How can a small protein grip a site made of an exposed strand edge, a partly hydrophobic helix and a charged loop? Backbone groups need hydrogen-bond partners, nonpolar patches need cover, and charges need counter-charges or water. This is the problem the endodeoxyribonuclease RusA of Caldicellulosiruptor poses for a 73-residue minibinder.

Target sequence: MAYFKIEIQTKPVPKARPRLGANGRMYTPKETREFEELIGWTTRSVVRKPIEKPVKVNIDVYSKTRADFDNIAKAILDGLSGVAFIDDRQVVDLRIRKLTPVNCEKIVISIREARSVLKCKTSD

Starting binder: EEEEEVERSFRILVRRGGNIYFLPARYVRDGDDDDDDDLMYSRSEFIIALRALLLYFKRRNFEVLSVRIRMFR

Folding the sequences together gives this model.
Amino acid sequence: MAYFKIEIQTKPVPKARPRLGANGRMYTPKETREFEELIGWTTRSVVRKPIEKPVKVNIDVYSKTRADFDNIAKAILDGLSGVAFIDDRQVVDLRIRKLTPVNCEKIVISIREARSVLKCKTSD
Amino acid sequence: EEEEEVERSFRILVRRGGNIYFLPARYVRDGDDDDDDDLMYSRSEFIIALRALLLYFKRRNFEVLSVRIRMFR
């Protein structure tokens, strides 16, 4: 089974703070747009065509950022949409973690096809 | 010998506005059943895809400082 992994040594940029109302929708996303473009172009360089099946996405964010993880995930998934997968509805398993930077701030993204339903062991 | 991994990877270092950006990326195939080649570039396709990325950096006024690639198998 194939998977791919990209790493971008940059500070995470959350998708605009627009959860509610017009503020979230109207805000200029220049920094967000550039962040998403970087993710997309980096991904396009190693992924020939979007995965069409369900996917599992892991995101490790090495940063002291105070931005909400859902806003960071949204920016990353938007950067991946149309490139790594067709639509973020294909993401059936998403793990995002905030980790302490060691040398630099970076974002590590790995994606693979979701092959099977995880089997939960009821061991006691 | 189907246990060997297949890899397309790069490490690119770029600069813009006094900031340096390091971008490693890789595609790795586990080397089990590898009959699904649609997601992986051939060697020549990979070079073309990398050139497109470098052109993107040039259009966005990034200075490319270094490029390192690996095409394993």
């Amino acid at each position: 089974m194939a998977y791919f992994k990209i790493e971008i040594q940059t500070k995470p940029v959350p998708k605009a703070r627009p959860r509610l109302g017009a503020n979230g929708r109207m805000y200029t996303p220049k920094e967000t747009r550039e962040f998403e473009e970087l993710i997309g172009w980096t991904t396009r360089s190693v992924v020939r065509k979007p995965i069409e099946k369900p996917v599992k996405v892991n995101i490790d964010v090495y940063s002291k950022t105070r931005a909400d993880f859902d806003n960071i995930a949204k920016a990353i998934l938007d950067g991946l949409s149309g490139v790594a997968f067709i639509d973020d509805r294909q993401v059936v398993d998403l793990r995002i973690r905030k980790l302490t930077p060691v040398n630099c701030e970076k974002i590590v993204i790995s994606i693979r096809e979701a092959r099977s339903v995880l089997k939960c062991k009821t061991s006691d | 010998e189907e246990e060997e991994e297949v890899e397309r990877s790069f490490r690119i270092l770029v600069r813009r506005g006094g900031n340096i950006y390091f971008l490693p990326a890789r595609y790795v195939r586990d080397g089990d059943d590898d009959d699904d080649d649609d997601l992986m570039y051939s060697r020549s396709e990979f070079i073309i895809a990398l050139r497109a990325l470098l052109l993107y950096f040039k259009r966005r006024n990034f200075e490319v400082l270094s490029v390192r690639i690996r095409m394993f198998r």

All structures here are models, and every effect on binding is a computed estimate awaiting experiment. Each mutant alters the best binder so far, called the template.

## Binder positions 38 and 41

Changing aspartate 38 to glutamine and tyrosine 41 to aspartate is disfavored by the calculation. In the template, Asp38 forms a salt bridge with target Lys49, while Tyr41 rests along target residues 45–48 and hydrogen-bonds to the backbone of Arg44 and Val47. The mutant has no reliable pose, but glutamine lacks the charge and aspartate the reach to reproduce these contacts.

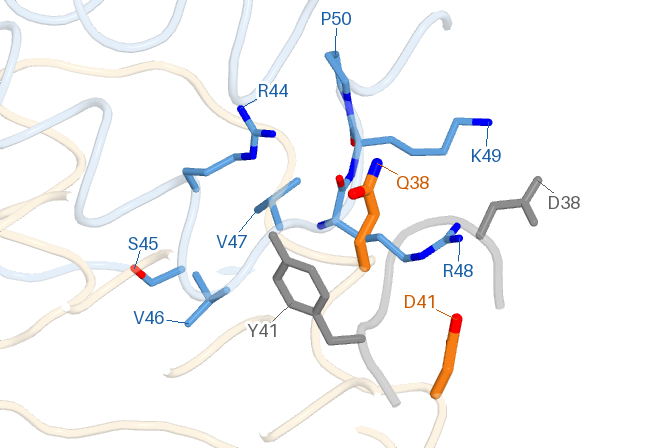
Aspartate 38 to glutamine and tyrosine 41 to aspartate, overlaid on the template's pose near target residues 44–50, with old side chains gray, new ones orange and target residues blue. Only one of the repeated predictions is pictured each time, with dashes for its possible hydrogen bonds; some don't hold up in repeat predictions, and the text doesn't count them.

## Binder positions 10 and 38

With phenylalanine 10 to arginine and aspartate 38 to tryptophan, the mutant badly underperforms in silico. Its placement is uncertain. A charge replaces the ring covering target Thr42, Ser45 and Val46, and Lys49 loses its acidic partner; either could be costly.

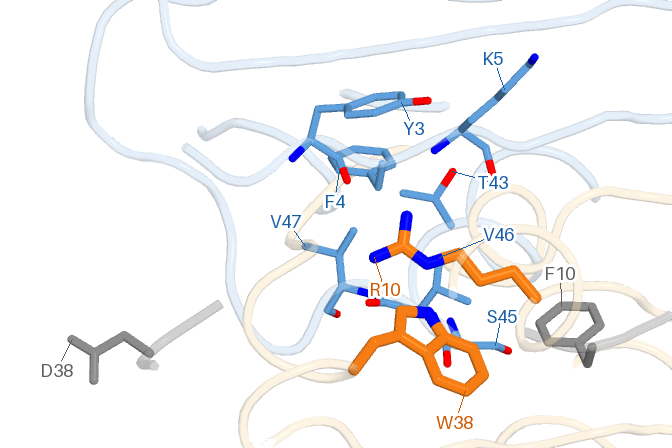
Phenylalanine 10 to arginine and aspartate 38 to tryptophan, overlaid on the template's pose near target Phe4, Ser45 and Val46.

## Binder positions 32 and 41

Pairing aspartate 32 to histidine with tyrosine 41 to glutamine is computed to be highly unfavorable. No dependable complex emerges. Since Asp32 has no steady target contact, suspicion falls on losing the tyrosine's broad ring.

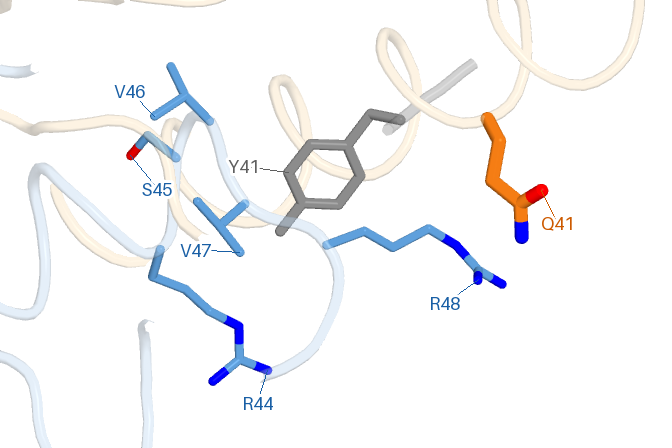
Tyrosine 41 to glutamine, overlaid on the template's pose beside target residues 44–48.

## Binder positions 8 and 52

The calculation strongly disfavors arginine 8 to alanine with alanine 52 to valine. The original residues only graze target Val46 and Trp41, respectively, and the mutant cannot be placed with confidence, so the contacts offer no explanation.

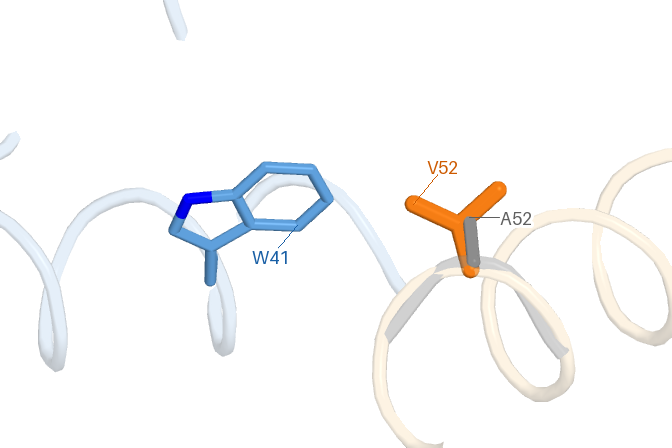
Alanine 52 to valine, overlaid on the template's pose beside target Trp41.

## Binder positions 21 and 30

The mutant carrying tyrosine 21 to phenylalanine and aspartate 30 to asparagine underperforms in silico. Tyr21 brushes target Gln9 and Thr10, and Asp30 pairs with Met1 through the backbone. Both changes look mild, and without a trustworthy pose the loss remains unexplained.

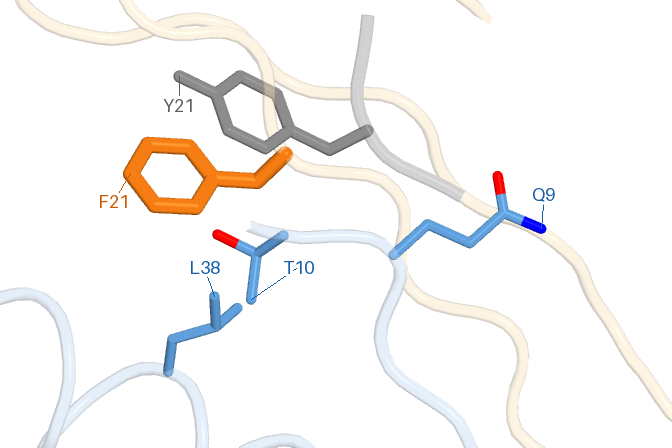
Tyrosine 21 to phenylalanine near target Gln9, Thr10 and Leu38.

## Binder positions 22 and 49

Phenylalanine 22 to valine, together with alanine 49 to proline, is heavily disfavored by the calculation. Phe22 lies against target Gln9 and shares backbone hydrogen bonding with it; Ala49 just reaches target Ser45. The new pose is unresolved, but proline may disrupt the binder's helix.

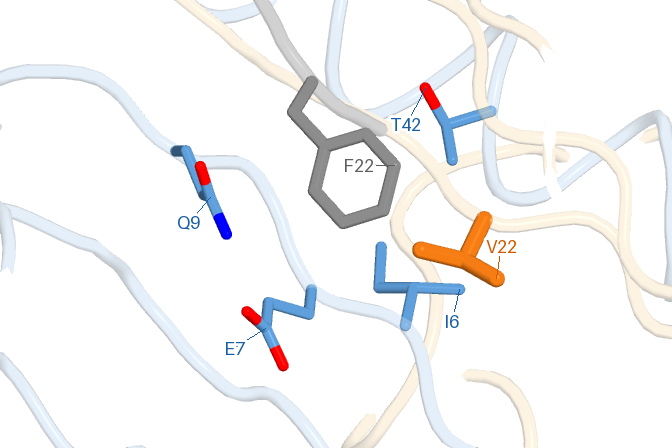
Phenylalanine 22 to valine, overlaid on the template's pose near target Glu7 and Gln9.

## Binder positions 46 and 49

Changing phenylalanine 46 to leucine and alanine 49 to lysine is computed to be very unfavorable. Both original residues lightly touch target Ser45, and Phe46 also Val46. With no convincing pose, one can only guess that lysine crowds the interface or leucine loosens the binder's core.

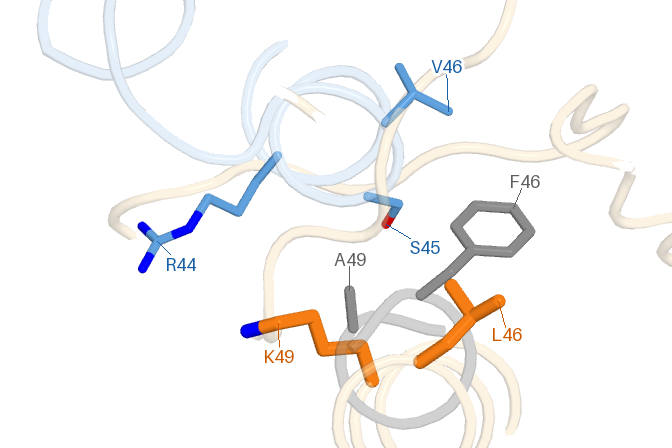
Phenylalanine 46 to leucine and alanine 49 to lysine, overlaid on the template's pose near target Arg44, Ser45 and Val46.

## Binder positions 23 and 41

Leucine 23 to asparagine plus tyrosine 41 to threonine underperforms severely in silico. The model finds no secure arrangement. Asparagine would offer a polar amide to the greasy target Ile8 and Leu38, and threonine is probably too short to replace the tyrosine.

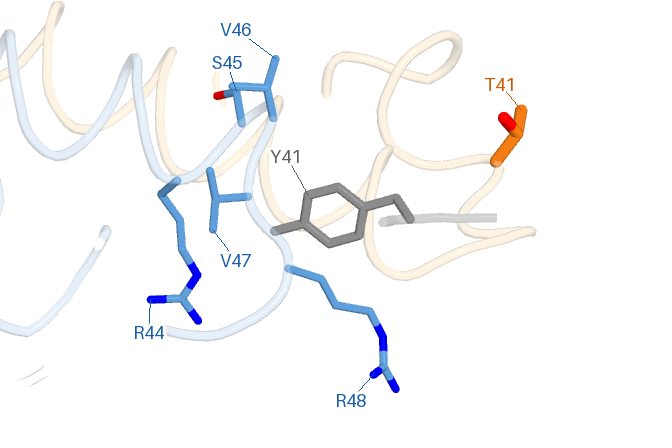
Tyrosine 41 to threonine, overlaid on the template's pose beside target residues 44–48.

## Binder positions 24 and 27

The combination of proline 24 to lysine and tyrosine 27 to phenylalanine is strongly favored by the calculation. Lys24 keeps the backbone pairing with target Glu7 and adds a salt bridge to it; unlike proline, it also has a backbone NH suited to a strand. Phe27 retains target Ala2 and Phe4 and now reaches Val46 and Val47, perhaps settling better without a hydroxyl. Their contributions cannot be separated, and both enter the new template.

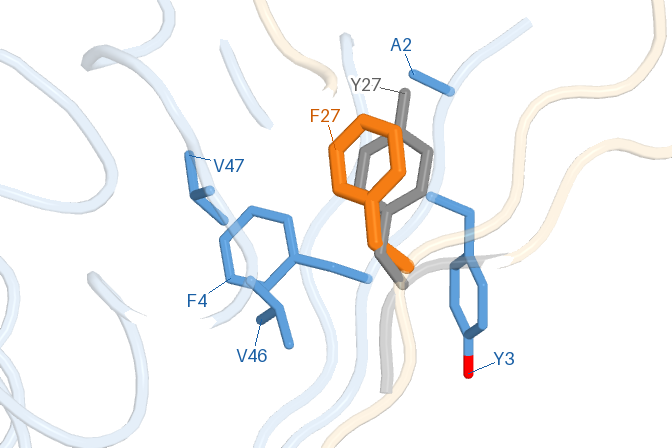
Tyrosine 27 to phenylalanine among target Ala2, Phe4, Val46 and Val47.

## Binder positions 25 and 53

Alanine 25 to valine with leucine 53 to histidine falls far short of the new template in silico. Ala25 sits against target Ile6 and Val46, and Leu53 against Trp41 and Ser45. The mutant's pose is doubtful; valine may be too bulky, or histidine too polar.

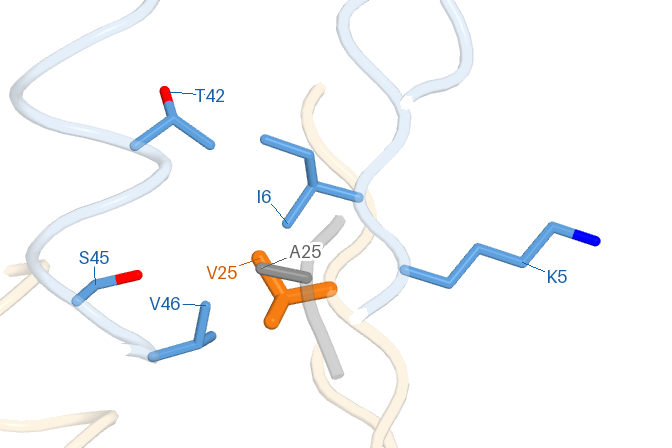
Alanine 25 to valine near target Ile6, Thr42 and Val46.

## Binder positions 26 and 53

The calculation sharply disfavors arginine 26 to lysine and leucine 53 to lysine. Position 26 keeps its backbone pairing with target Lys5, but now brings its positive charge close to that residue's. Lys53 still touches target Trp41, yet leaves Ser45 and approaches Arg44. Repulsion at both places is a plausible cause.

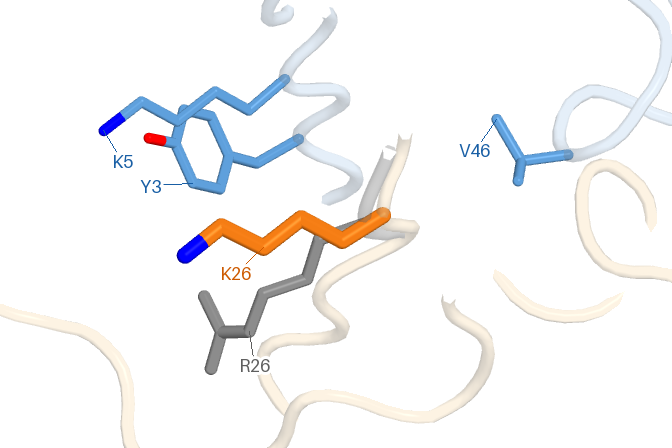
Arginine 26 to lysine near target Tyr3, Lys5 and Val46.

## Binder positions 22 and 70

Changing phenylalanine 22 to arginine and arginine 70 to glutamate is computed to be about neutral, and the template stands. Arg22 preserves the backbone pairing and packing with target Gln9, suggesting that a ring is unnecessary. Position 70 has no steady target contact in either form.

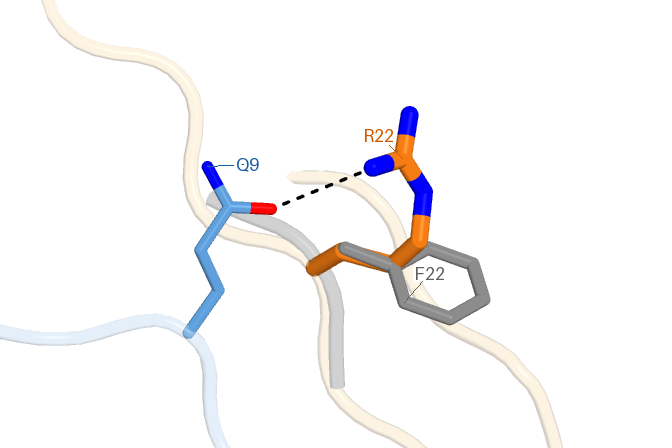
Phenylalanine 22 to arginine beside target Gln9.

## Binder positions 19 and 39

With asparagine 19 to isoleucine and leucine 39 to asparagine, the mutant merely matches the template in silico. Position 19 engages no target residue steadily. Asn39 keeps the backbone link to target Arg48 and trades packing on Lys49 for hydrogen bonds to the Lys49 and Pro50 backbone. Losses at target Met1 and Ala2 may offset any gain.

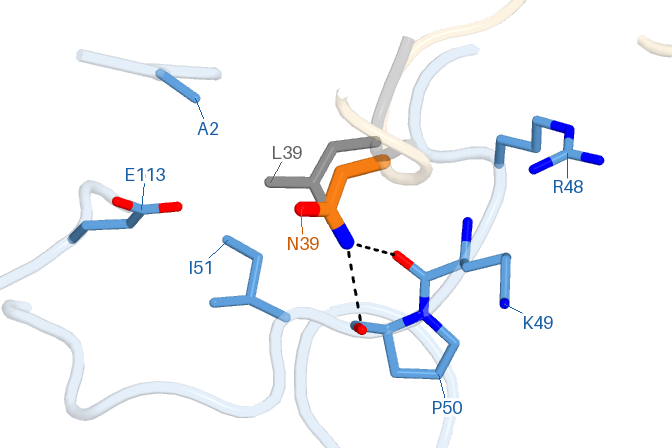
Leucine 39 to asparagine beside target Arg48, Lys49, Pro50 and Ile51.

## Binder positions 22 and 36

The calculation is essentially indifferent to phenylalanine 22 to leucine with aspartate 36 to isoleucine, so neither is kept. Leu22 still pairs with target Gln9. Ile36 gives up a hydrogen bond to the backbone of target Ala2, but touches Met1 and removes a like charge near Glu113, apparently an even exchange.

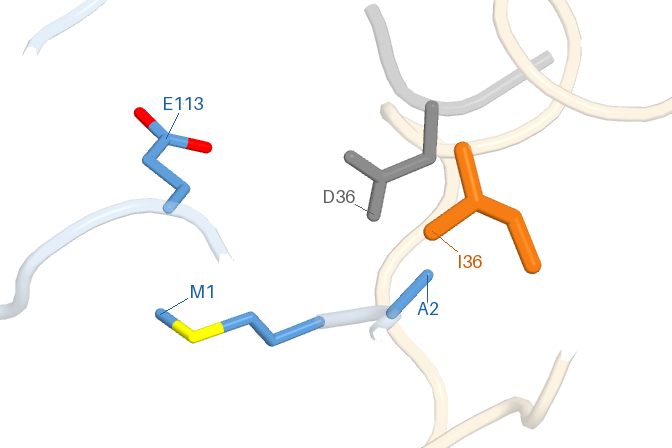
Aspartate 36 to isoleucine near target Met1, Ala2 and Glu113.

## Binder positions 29 and 41

Arginine 29 to glutamine combined with tyrosine 41 to proline is computed to be markedly unfavorable. Position 29 remains marginal, skimming the target's N-terminus. Pro41 still meets target residues 46–48 but loses Ser45 and the hydrogen bonds to the Arg44 and Val47 backbone, the likelier reason for the drop.

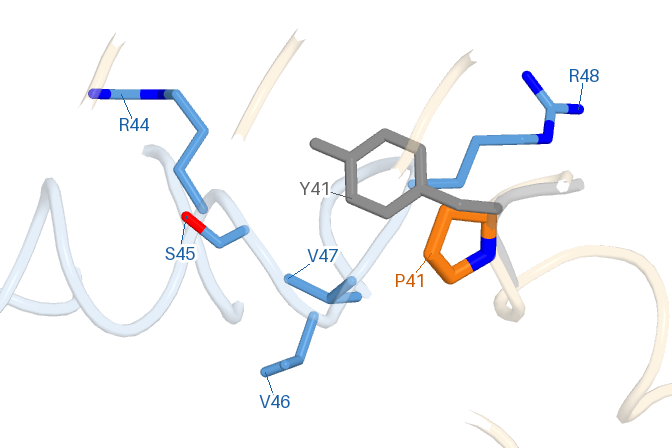
Tyrosine 41 to proline beside target residues 44–48.

## Binder positions 10 and 39

The mutant with phenylalanine 10 to asparagine and leucine 39 to asparagine outperforms the template in silico, and both changes are kept. Asn10 exchanges packing on target Ser45 and Val46 for a hydrogen bond to Ser45. Asn39 again binds the backbone of target Lys49 and Pro50, while binder Leu23 regains contact with target Leu38. The earlier neutral result with Asn39 hints that Asn10 matters, though neither is tested alone.

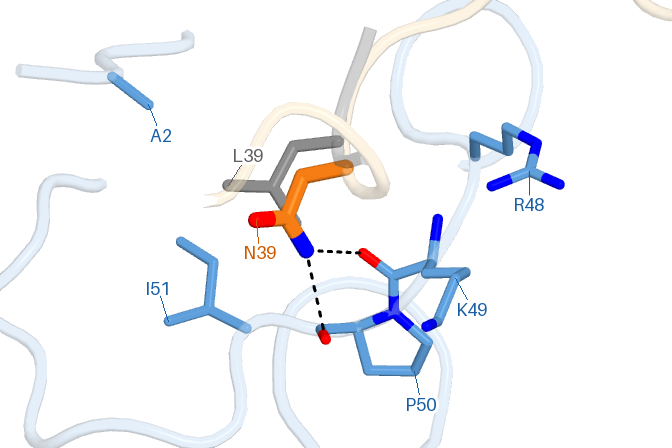
Leucine 39 to asparagine near target Arg48, Lys49 and Pro50.

## What the predictions favor

This last mutant is the best overall. It carries Asn10, Lys24, Phe27 and Asn39, has a confidently modeled interface and far outperforms the starting binder in silico.

Final binder: EEEEEVERSNRILVRRGGNIYFLKARFVRDGDDDDDDDNMYSRSEFIIALRALLLYFKRRNFEVLSVRIRMFR

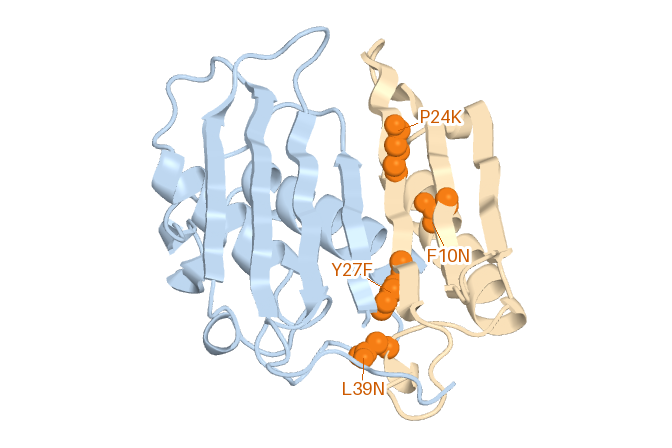
The final complex, with the target pale blue, the binder pale orange and the side chains that differ from the start as orange spheres.

The predictions favor a strand that pairs binder positions 22, 24, 26 and 28 with the backbone of target Gln9, Glu7, Lys5 and Tyr3. Position 22 accepts phenylalanine, arginine or leucine. Lysine suits position 24, although its salt bridge does not persist in the final model. Nonpolar Leu23, Ala25 and Phe27 cover the hydrophobic surface between the target's strand and helix, and binder Leu53, Tyr56 and Phe57 cover target Trp41 and Leu38.

At the end of the target helix, the models favor tyrosine at binder position 41, with its ring and hydroxyl; every mutant replacing it fares worse. Asparagines at binder positions 10 and 39 meet target Ser45 and the loop backbone. Binder Asp38 and Glu45 complement target Lys49 and Arg48, as Arg16 and Arg60 complement target Glu34 and Glu37.

The calculations argue against lysine at binder positions 26 and 53, polar replacements for Leu23 or Leu53, and enlarging the alanines at 25, 49 and 52. Because every mutant carries a pair of changes, each of these cautions remains an inference.